# Fitting a minibinder to an archaeal nucleoside phosphorylase

A tryptophan on a surface loop was the most distinctive residue of this site on an archaeal nucleoside phosphorylase. The starting design, a 93-residue minibinder, met it and a neighbouring phenylalanine-bearing loop with three helices and several loops of its own.

Target sequence: MMGEAGSITPTCTIGDIFLPTWGLREEGTSYHYLSPDIQPSPSNELLTSLRHGLRELKVEWQEGGIWTIDAPFRETFEKIAAYADHDVGAVEMESSALMSIAMYRNVDFAAILAISDELYDKTWTPGFGSEQLKRSKDVIVETIRKVF

Starting binder: GNYDIDKVLKAMEPLIELLDKILEKYGLKDEDDEQEVSEEDSQLIQNALLDVQRAAGEDSSLIKIKGPIDLAQVYHMKMKYAKSYGIQLARSQ

Structure prediction before any mutation:
């Protein structure tokens, strides 16, 4: 899966590439498929392949937890600070649910995301039309083509 | 969380309607359109977003939008909140 995510930490800025290594579950869908006690995660093989593709393109990237939320009006600065302290780098609406479904179905899944906006420092900084984001989306497409 | 789904839905409807009206008013070209909206429209968006956050009980935890609002941001907000609206509506039934 490719997509966009908002950074919750100053180490991830607009145009950065983010590889989720685990999912923080703040949505309802995953609980239909995966026990509350199990942490969603991507396929290790696909994650390794994505890392190799990015290295071959000489592209830097960030890794960490992905916060998946289905109630964006609850993206509070308190949650952002707390989750950033626990190795969560970004927030979006799909990844943990898709990881959970893939684990239930025993199929391979991984996400590669471009940072489209920033949510740290109690502000929302948009970058949705930025040149950095457009370039990163192109790099992501090229990375996926190398892996598949 | 600790929020009244019906209050949140009622607050989200005018936000989504406002975002749609703004996209139409300025003539959205594509999802990357960096055309800036007026300060007046930006304030309307921020006020509508604050209303949703307050309906959800997040009065002290509000995130303020930094810098000028453009159509790409309006489009992203519309898609995100429309998706969440459908999810919350299903839960309220």

Nothing was measured: every structure was computed, and each change in binding reflects how a prediction model rated the interface. Each trial made its swaps in the parent sequence, the best design up to that point, and was compared with it.

Trial 1. Ile65Lys with Ser84Met was predicted to destabilize the complex severely, and the pair was dropped. The binder's Ile65 had rested on target Trp124, while Ser84, in helix 3, had touched Pro72 and hydrogen-bonded to the backbone of target Asp70. The variant could not be placed reliably, so either the new charge or the added bulk may have been responsible.

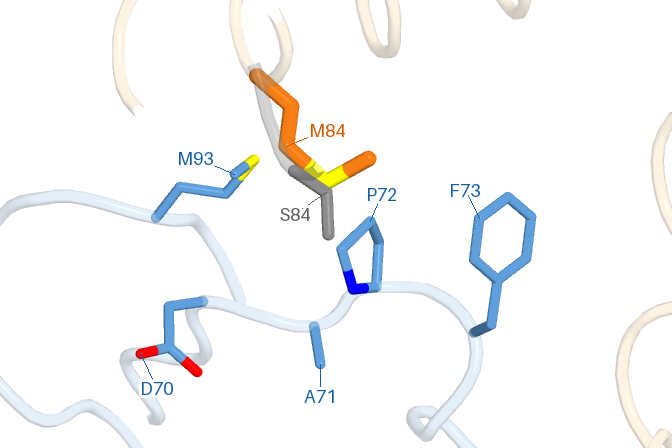
Ser84Met near target Asp70, Pro72 and Phe73, with the old side chain gray, the new one orange and target residues blue. These views use one predicted model apiece and draw its polar contacts as dashes; some don't hold up in repeat predictions, and the text doesn't count them.

Trial 2. Lys80Arg, in helix 3, improved predicted binding and entered the parent sequence. Like lysine, arginine lay against target Pro72 and Met93 and formed a salt bridge with Glu75, which its broad guanidinium group may have suited better. Elsewhere, binder Asp32 gained a salt bridge with Lys137, and binder Lys83 a hydrogen bond to the Met93 backbone.

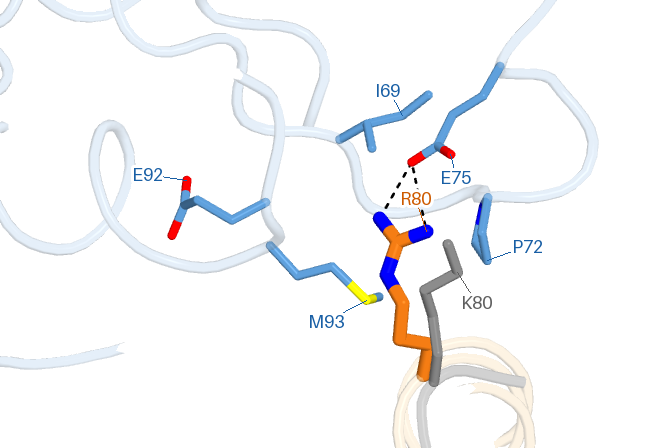
Lys80Arg with target Pro72, Glu75 and Met93.

Trial 3. The loop swaps Gly57Asn and Asp70Ser were together superior by the score, and both were kept. Where glycine had made no lasting contact, Asn57 hydrogen-bonded to target Arg74 and the Phe73 backbone, although binder Glu58 lost its salt bridge with Arg74. Binder position 70 had no consistent contact before or after. The new bonds made Asn57 the likelier contributor, but neither swap was tested alone.

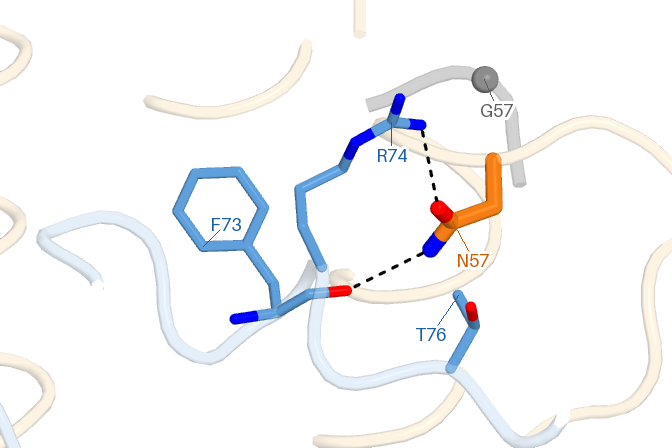
Gly57Asn with target Phe73, Arg74 and Thr76.

Trial 4. Gln73Phe made the binder far less likely to bind, by the model, and was rejected. From helix 3, the glutamine had nestled against target Trp124, Pro126 and Phe128. Such neighbours might seem to invite another ring, but no trustworthy pose emerged, perhaps because a rigid phenyl group could not fit where a flexible chain had.

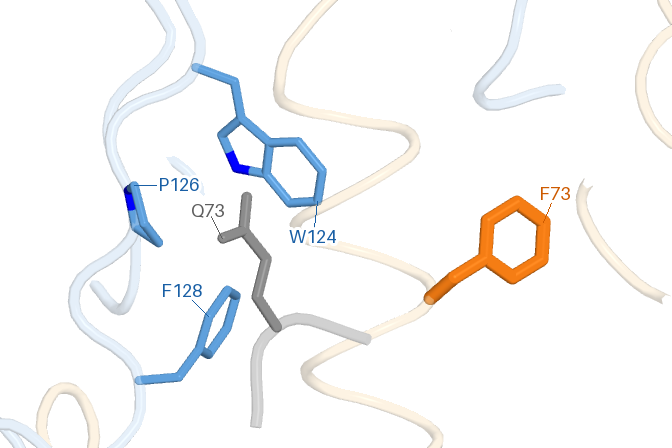
Gln73Phe, laid onto the parent's pose, with target Trp124, Pro126 and Phe128.

Trial 5. Ile65Val with Arg80Lys reduced predicted binding, so the parent sequence stood. Valine still reached target Trp124. Lysine touched Pro72 and Met93 but this time lacked the salt bridge with Glu75. That agreed with the preference for arginine in trial 2, though the shorter side chain at 65 may also have cost something.

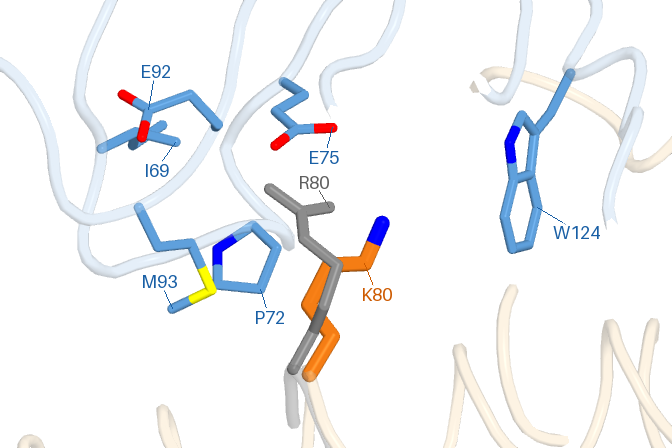
Arg80Lys with target Pro72, Glu75 and Met93.

Trial 6. Lys83His and Arg91Met, both in helix 3, were inferior by the score and were discarded. Histidine stayed against target Met93 but lost the salt bridge with Glu94, and methionine gave up the one with target Asp70. Removing positive charges opposite these acids probably explained the decline, though the two shares could not be separated.

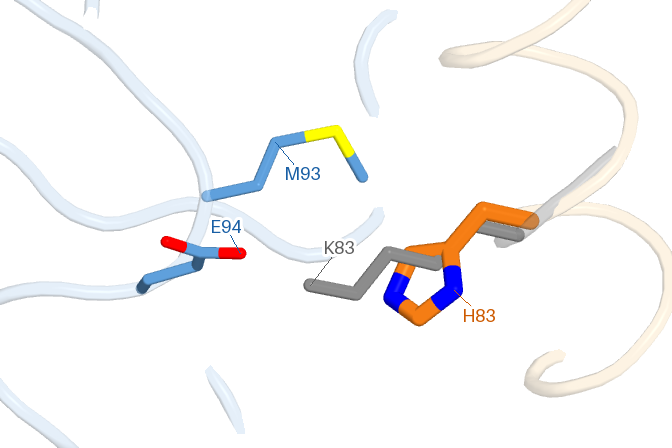
Lys83His with target Met93 and Glu94.

Trial 7. Glu34Leu was predicted to stabilize the complex and was carried forward. Both side chains lay against target Gly129 from a binder loop, so the contacts did not explain the gain. Possibly a nonpolar group sat more comfortably than a carboxylate against the bare glycine backbone.

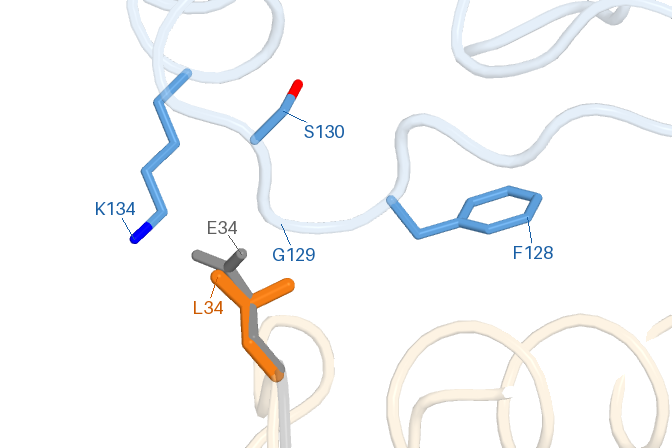
Glu34Leu with target Phe128, Gly129 and Lys134.

Trial 8. With Asn57Gln, predicted binding was reduced, and asparagine stayed. Glutamine retained the hydrogen bond to target Arg74 but lost the one to the Phe73 backbone, along with a contact on Thr76. Binder Ile63 also left Lys122. One extra methylene apparently carried the amide too far to serve both hydrogen-bond partners.

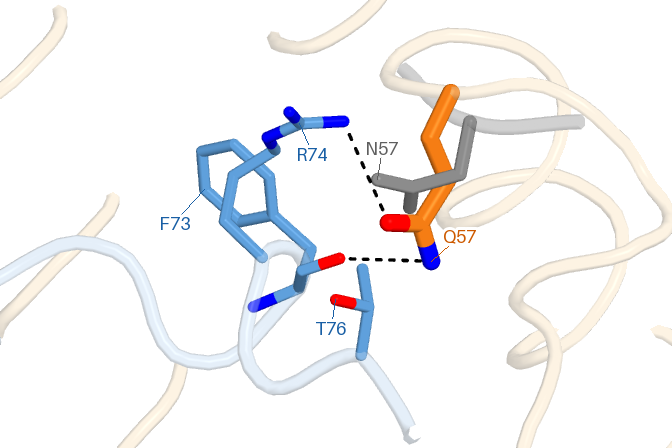
Asn57Gln with target Phe73, Arg74 and Thr76.

Trial 9. Val8Met, in helix 1, was far inferior by the score and was set aside. Valine had pressed against target Phe73, whereas methionine made no stable contact. Binder Tyr3 also left that ring, and Ile63 and Lys64 lost their hold on target Lys122. The longer side chain may have shifted the binder's seating across both target loops.

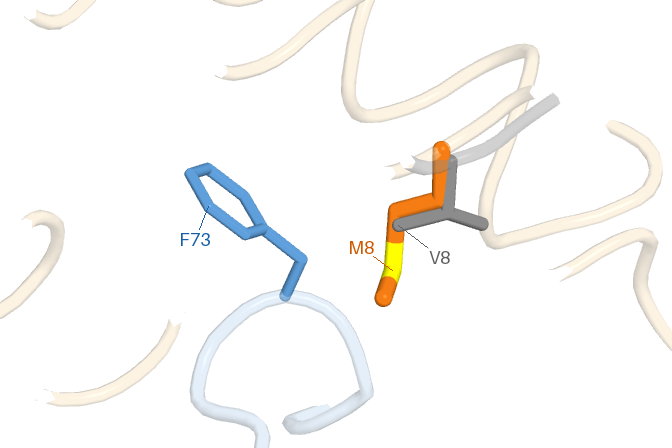
Val8Met with target Phe73.

Trial 10. Gln73Phe combined with Arg80Lys sharply reduced predicted binding, leaving the parent sequence in place. The swaps removed the glutamine beside target Trp124, Pro126 and Phe128 and the arginine paired with Glu75, and the model found no dependable pose. Gln73Phe had done the same alone, so it was probably the main cause.

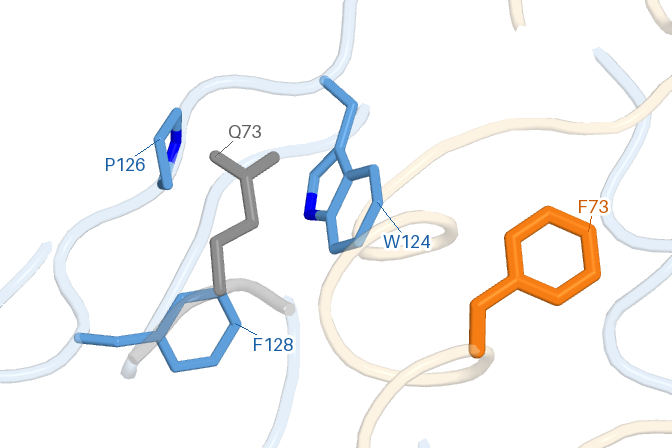
Gln73Phe, laid onto the parent's pose, with target Trp124, Pro126 and Phe128.

Trial 11. Tyr3Leu with Leu62Phe left the binder less likely to bind, by the model, and neither loop swap was kept. Tyr3 had covered target Phe73 and Arg74, but leucine held on to neither. Position 62 only grazed Lys122 as leucine, and Lys122 and Phe77 as phenylalanine. Losing the tyrosine ring seemed the more plausible cause.

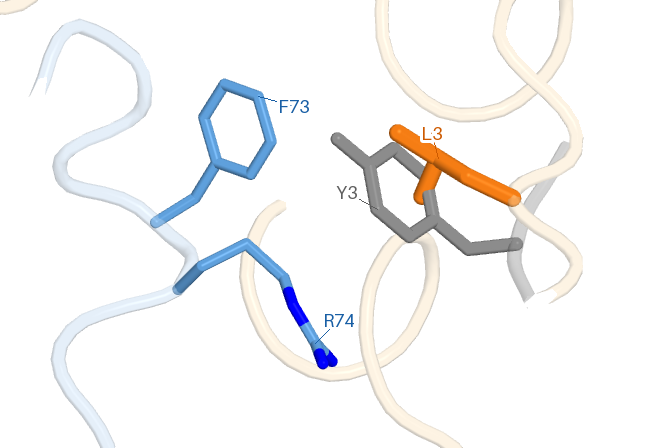
Tyr3Leu with target Phe73 and Arg74.

Trial 12. Val8Trp with Asn57His was predicted to destabilize the complex greatly and was abandoned. Val8 had touched target Phe73, and Asn57 had bonded to its backbone and to Arg74. No reliable pose remained to inspect, but both positions had already fared poorly with larger side chains, so either ring may have been too big.

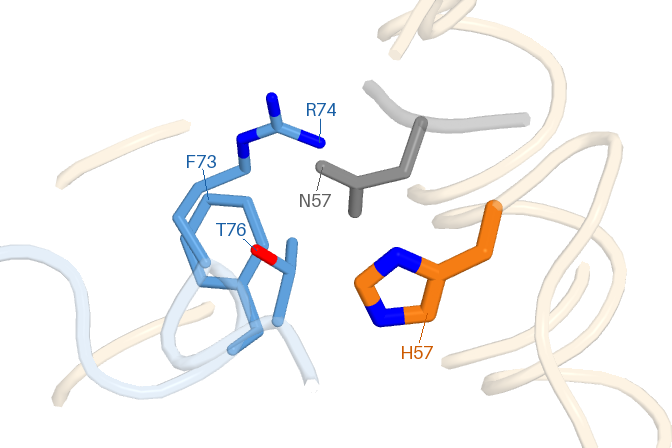
Asn57His with target Phe73, Arg74 and Thr76.

Trial 13. The loop swaps Ile63Val and Lys66Phe were inferior by the score and were not adopted. Ile63 had spanned target Thr76, Phe77, Ile80 and Lys122 through Trp124, while valine reached only Thr123 and Trp124. Phe66 kept the backbone hydrogen bond with Trp124 but leaned on Thr123 instead of Thr125, and binder His76 lost contact with Trp124. This trial alone could not apportion the loss.

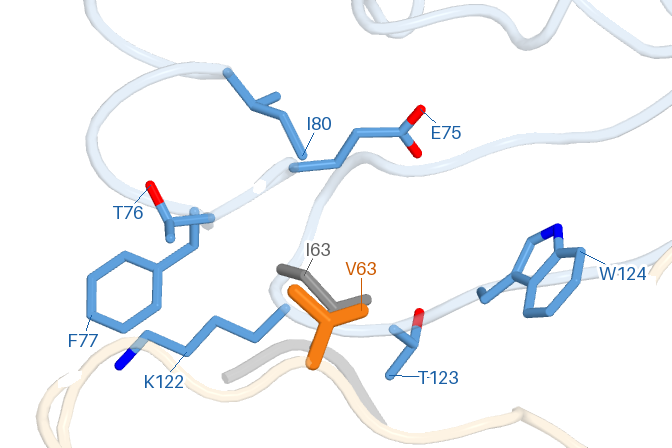
Ile63Val with target Thr76, Phe77, Ile80, Thr123 and Trp124.

Trial 14. Ile63Val by itself left predicted binding essentially unchanged, and the parent sequence kept isoleucine. Valine touched target Lys122, Thr123 and Trp124 but not Thr76, Phe77 or Ile80, so those outer contacts appeared dispensable. The decline in trial 13 therefore probably came from Lys66Phe, alone or in combination.

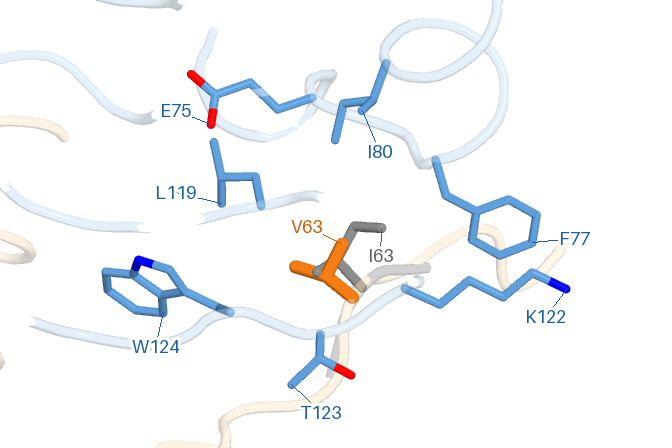
Ile63Val with target Phe77, Ile80, Lys122, Thr123 and Trp124.

Trial 15. Lys64Arg was about equal by the score and was not taken up. Both residues made backbone-to-backbone hydrogen bonds with target Lys122 and Trp124. Because the main chain supplied these bonds, exchanging one long basic side chain for another presumably mattered little.

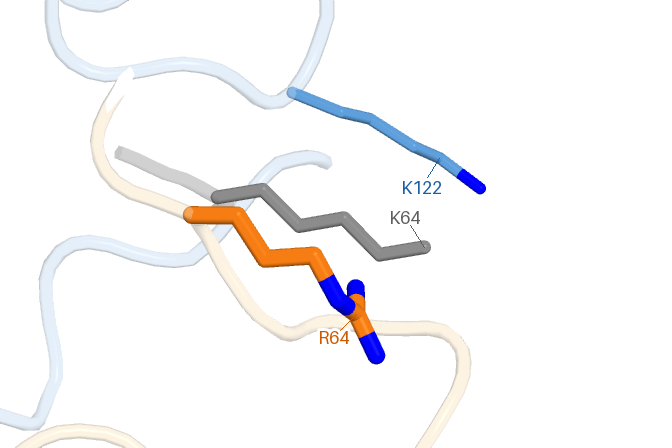
Lys64Arg with target Lys122.

Trial 16. After Ile63Trp the design was much less likely to bind, by the model, and the swap was rejected. Isoleucine had sat between target Phe77 and Trp124, whereas the variant's placement was uncertain. A space that accepted isoleucine or valine was probably too tight for an indole ring.

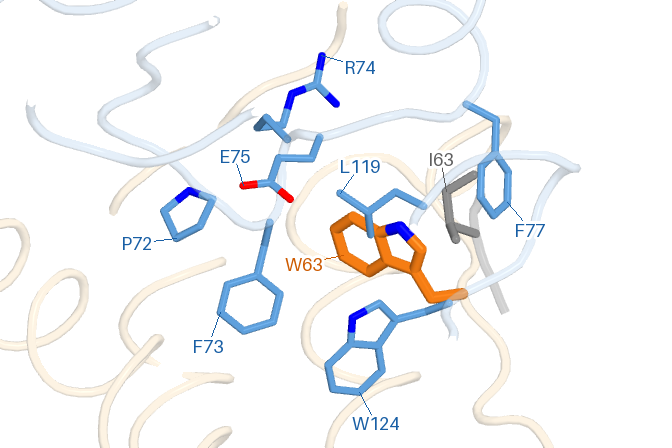
Ile63Trp with target Phe73, Phe77, Leu119 and Trp124.

Trial 17. Tyr3Asp with Val8Phe caused a large fall in predicted binding, and the parent sequence was retained. Both original residues had touched target Phe73, and Tyr3 also Arg74. With no credible pose the cause stayed unclear, but losing the ring at 3 and enlarging position 8 both echoed earlier setbacks.

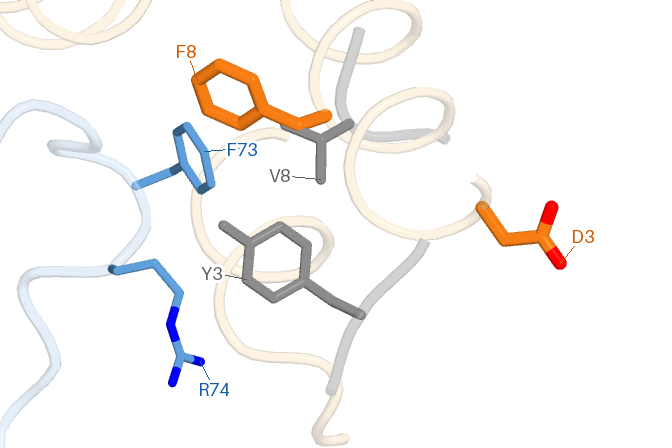
Tyr3Asp and Val8Phe, laid onto the parent's pose, with target Phe73 and Arg74.

Trial 18. Ala72Ser, in helix 3, was predicted to destabilize the complex, so alanine remained. Serine still touched target Phe128, but binder His76 slipped away from Trp124. A hydroxyl may have been a poor match for the phenyl ring, and serine also tends to support a helix less well than alanine.

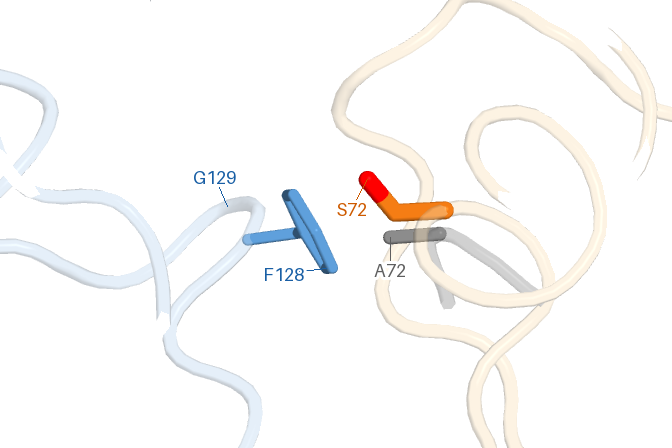
Ala72Ser with target Phe128 and Gly129.

The best design was the one reached in trial 7, carrying Glu34Leu, Gly57Asn, Asp70Ser and Lys80Arg. It was far superior to the start by the score, and its interface was predicted with confidence.

Final binder: GNYDIDKVLKAMEPLIELLDKILEKYGLKDEDDLQEVSEEDSQLIQNALLDVQRAANEDSSLIKIKGPISLAQVYHMKMRYAKSYGIQLARSQ

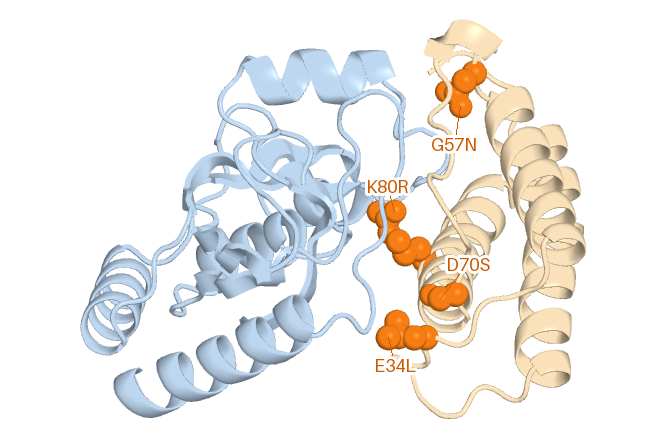
The whole final complex, with the target pale blue, the binder pale orange and side chains that differ from the start as orange spheres.

The predictions favored a close fit around two target rings. At Phe73, they favored binder Tyr3 and a compact Val8, alongside the untested Met12, Val52 and Ala56, with Asn57 offering an amide of the right length for Arg74 and the Phe73 backbone. At Trp124 and its loop, they favored backbone hydrogen bonds from binder positions 64 and 66, isoleucine or valine at 63, and Ile65 against the ring. Slender Gln73 and small, nonpolar Ala72 suited target Phe128, and leucine at 34 suited Gly129.

Along helix 3, the model preferred positive charges facing the target's acids: Arg80 for Glu75 and, judged only as a pair, Lys83 for Glu94 and Arg91 for Asp70. The clearest thing to avoid was added bulk at binder positions 8, 63 and 73, where even hydrophobic side chains beside the target's aromatic rings were predicted to weaken binding greatly.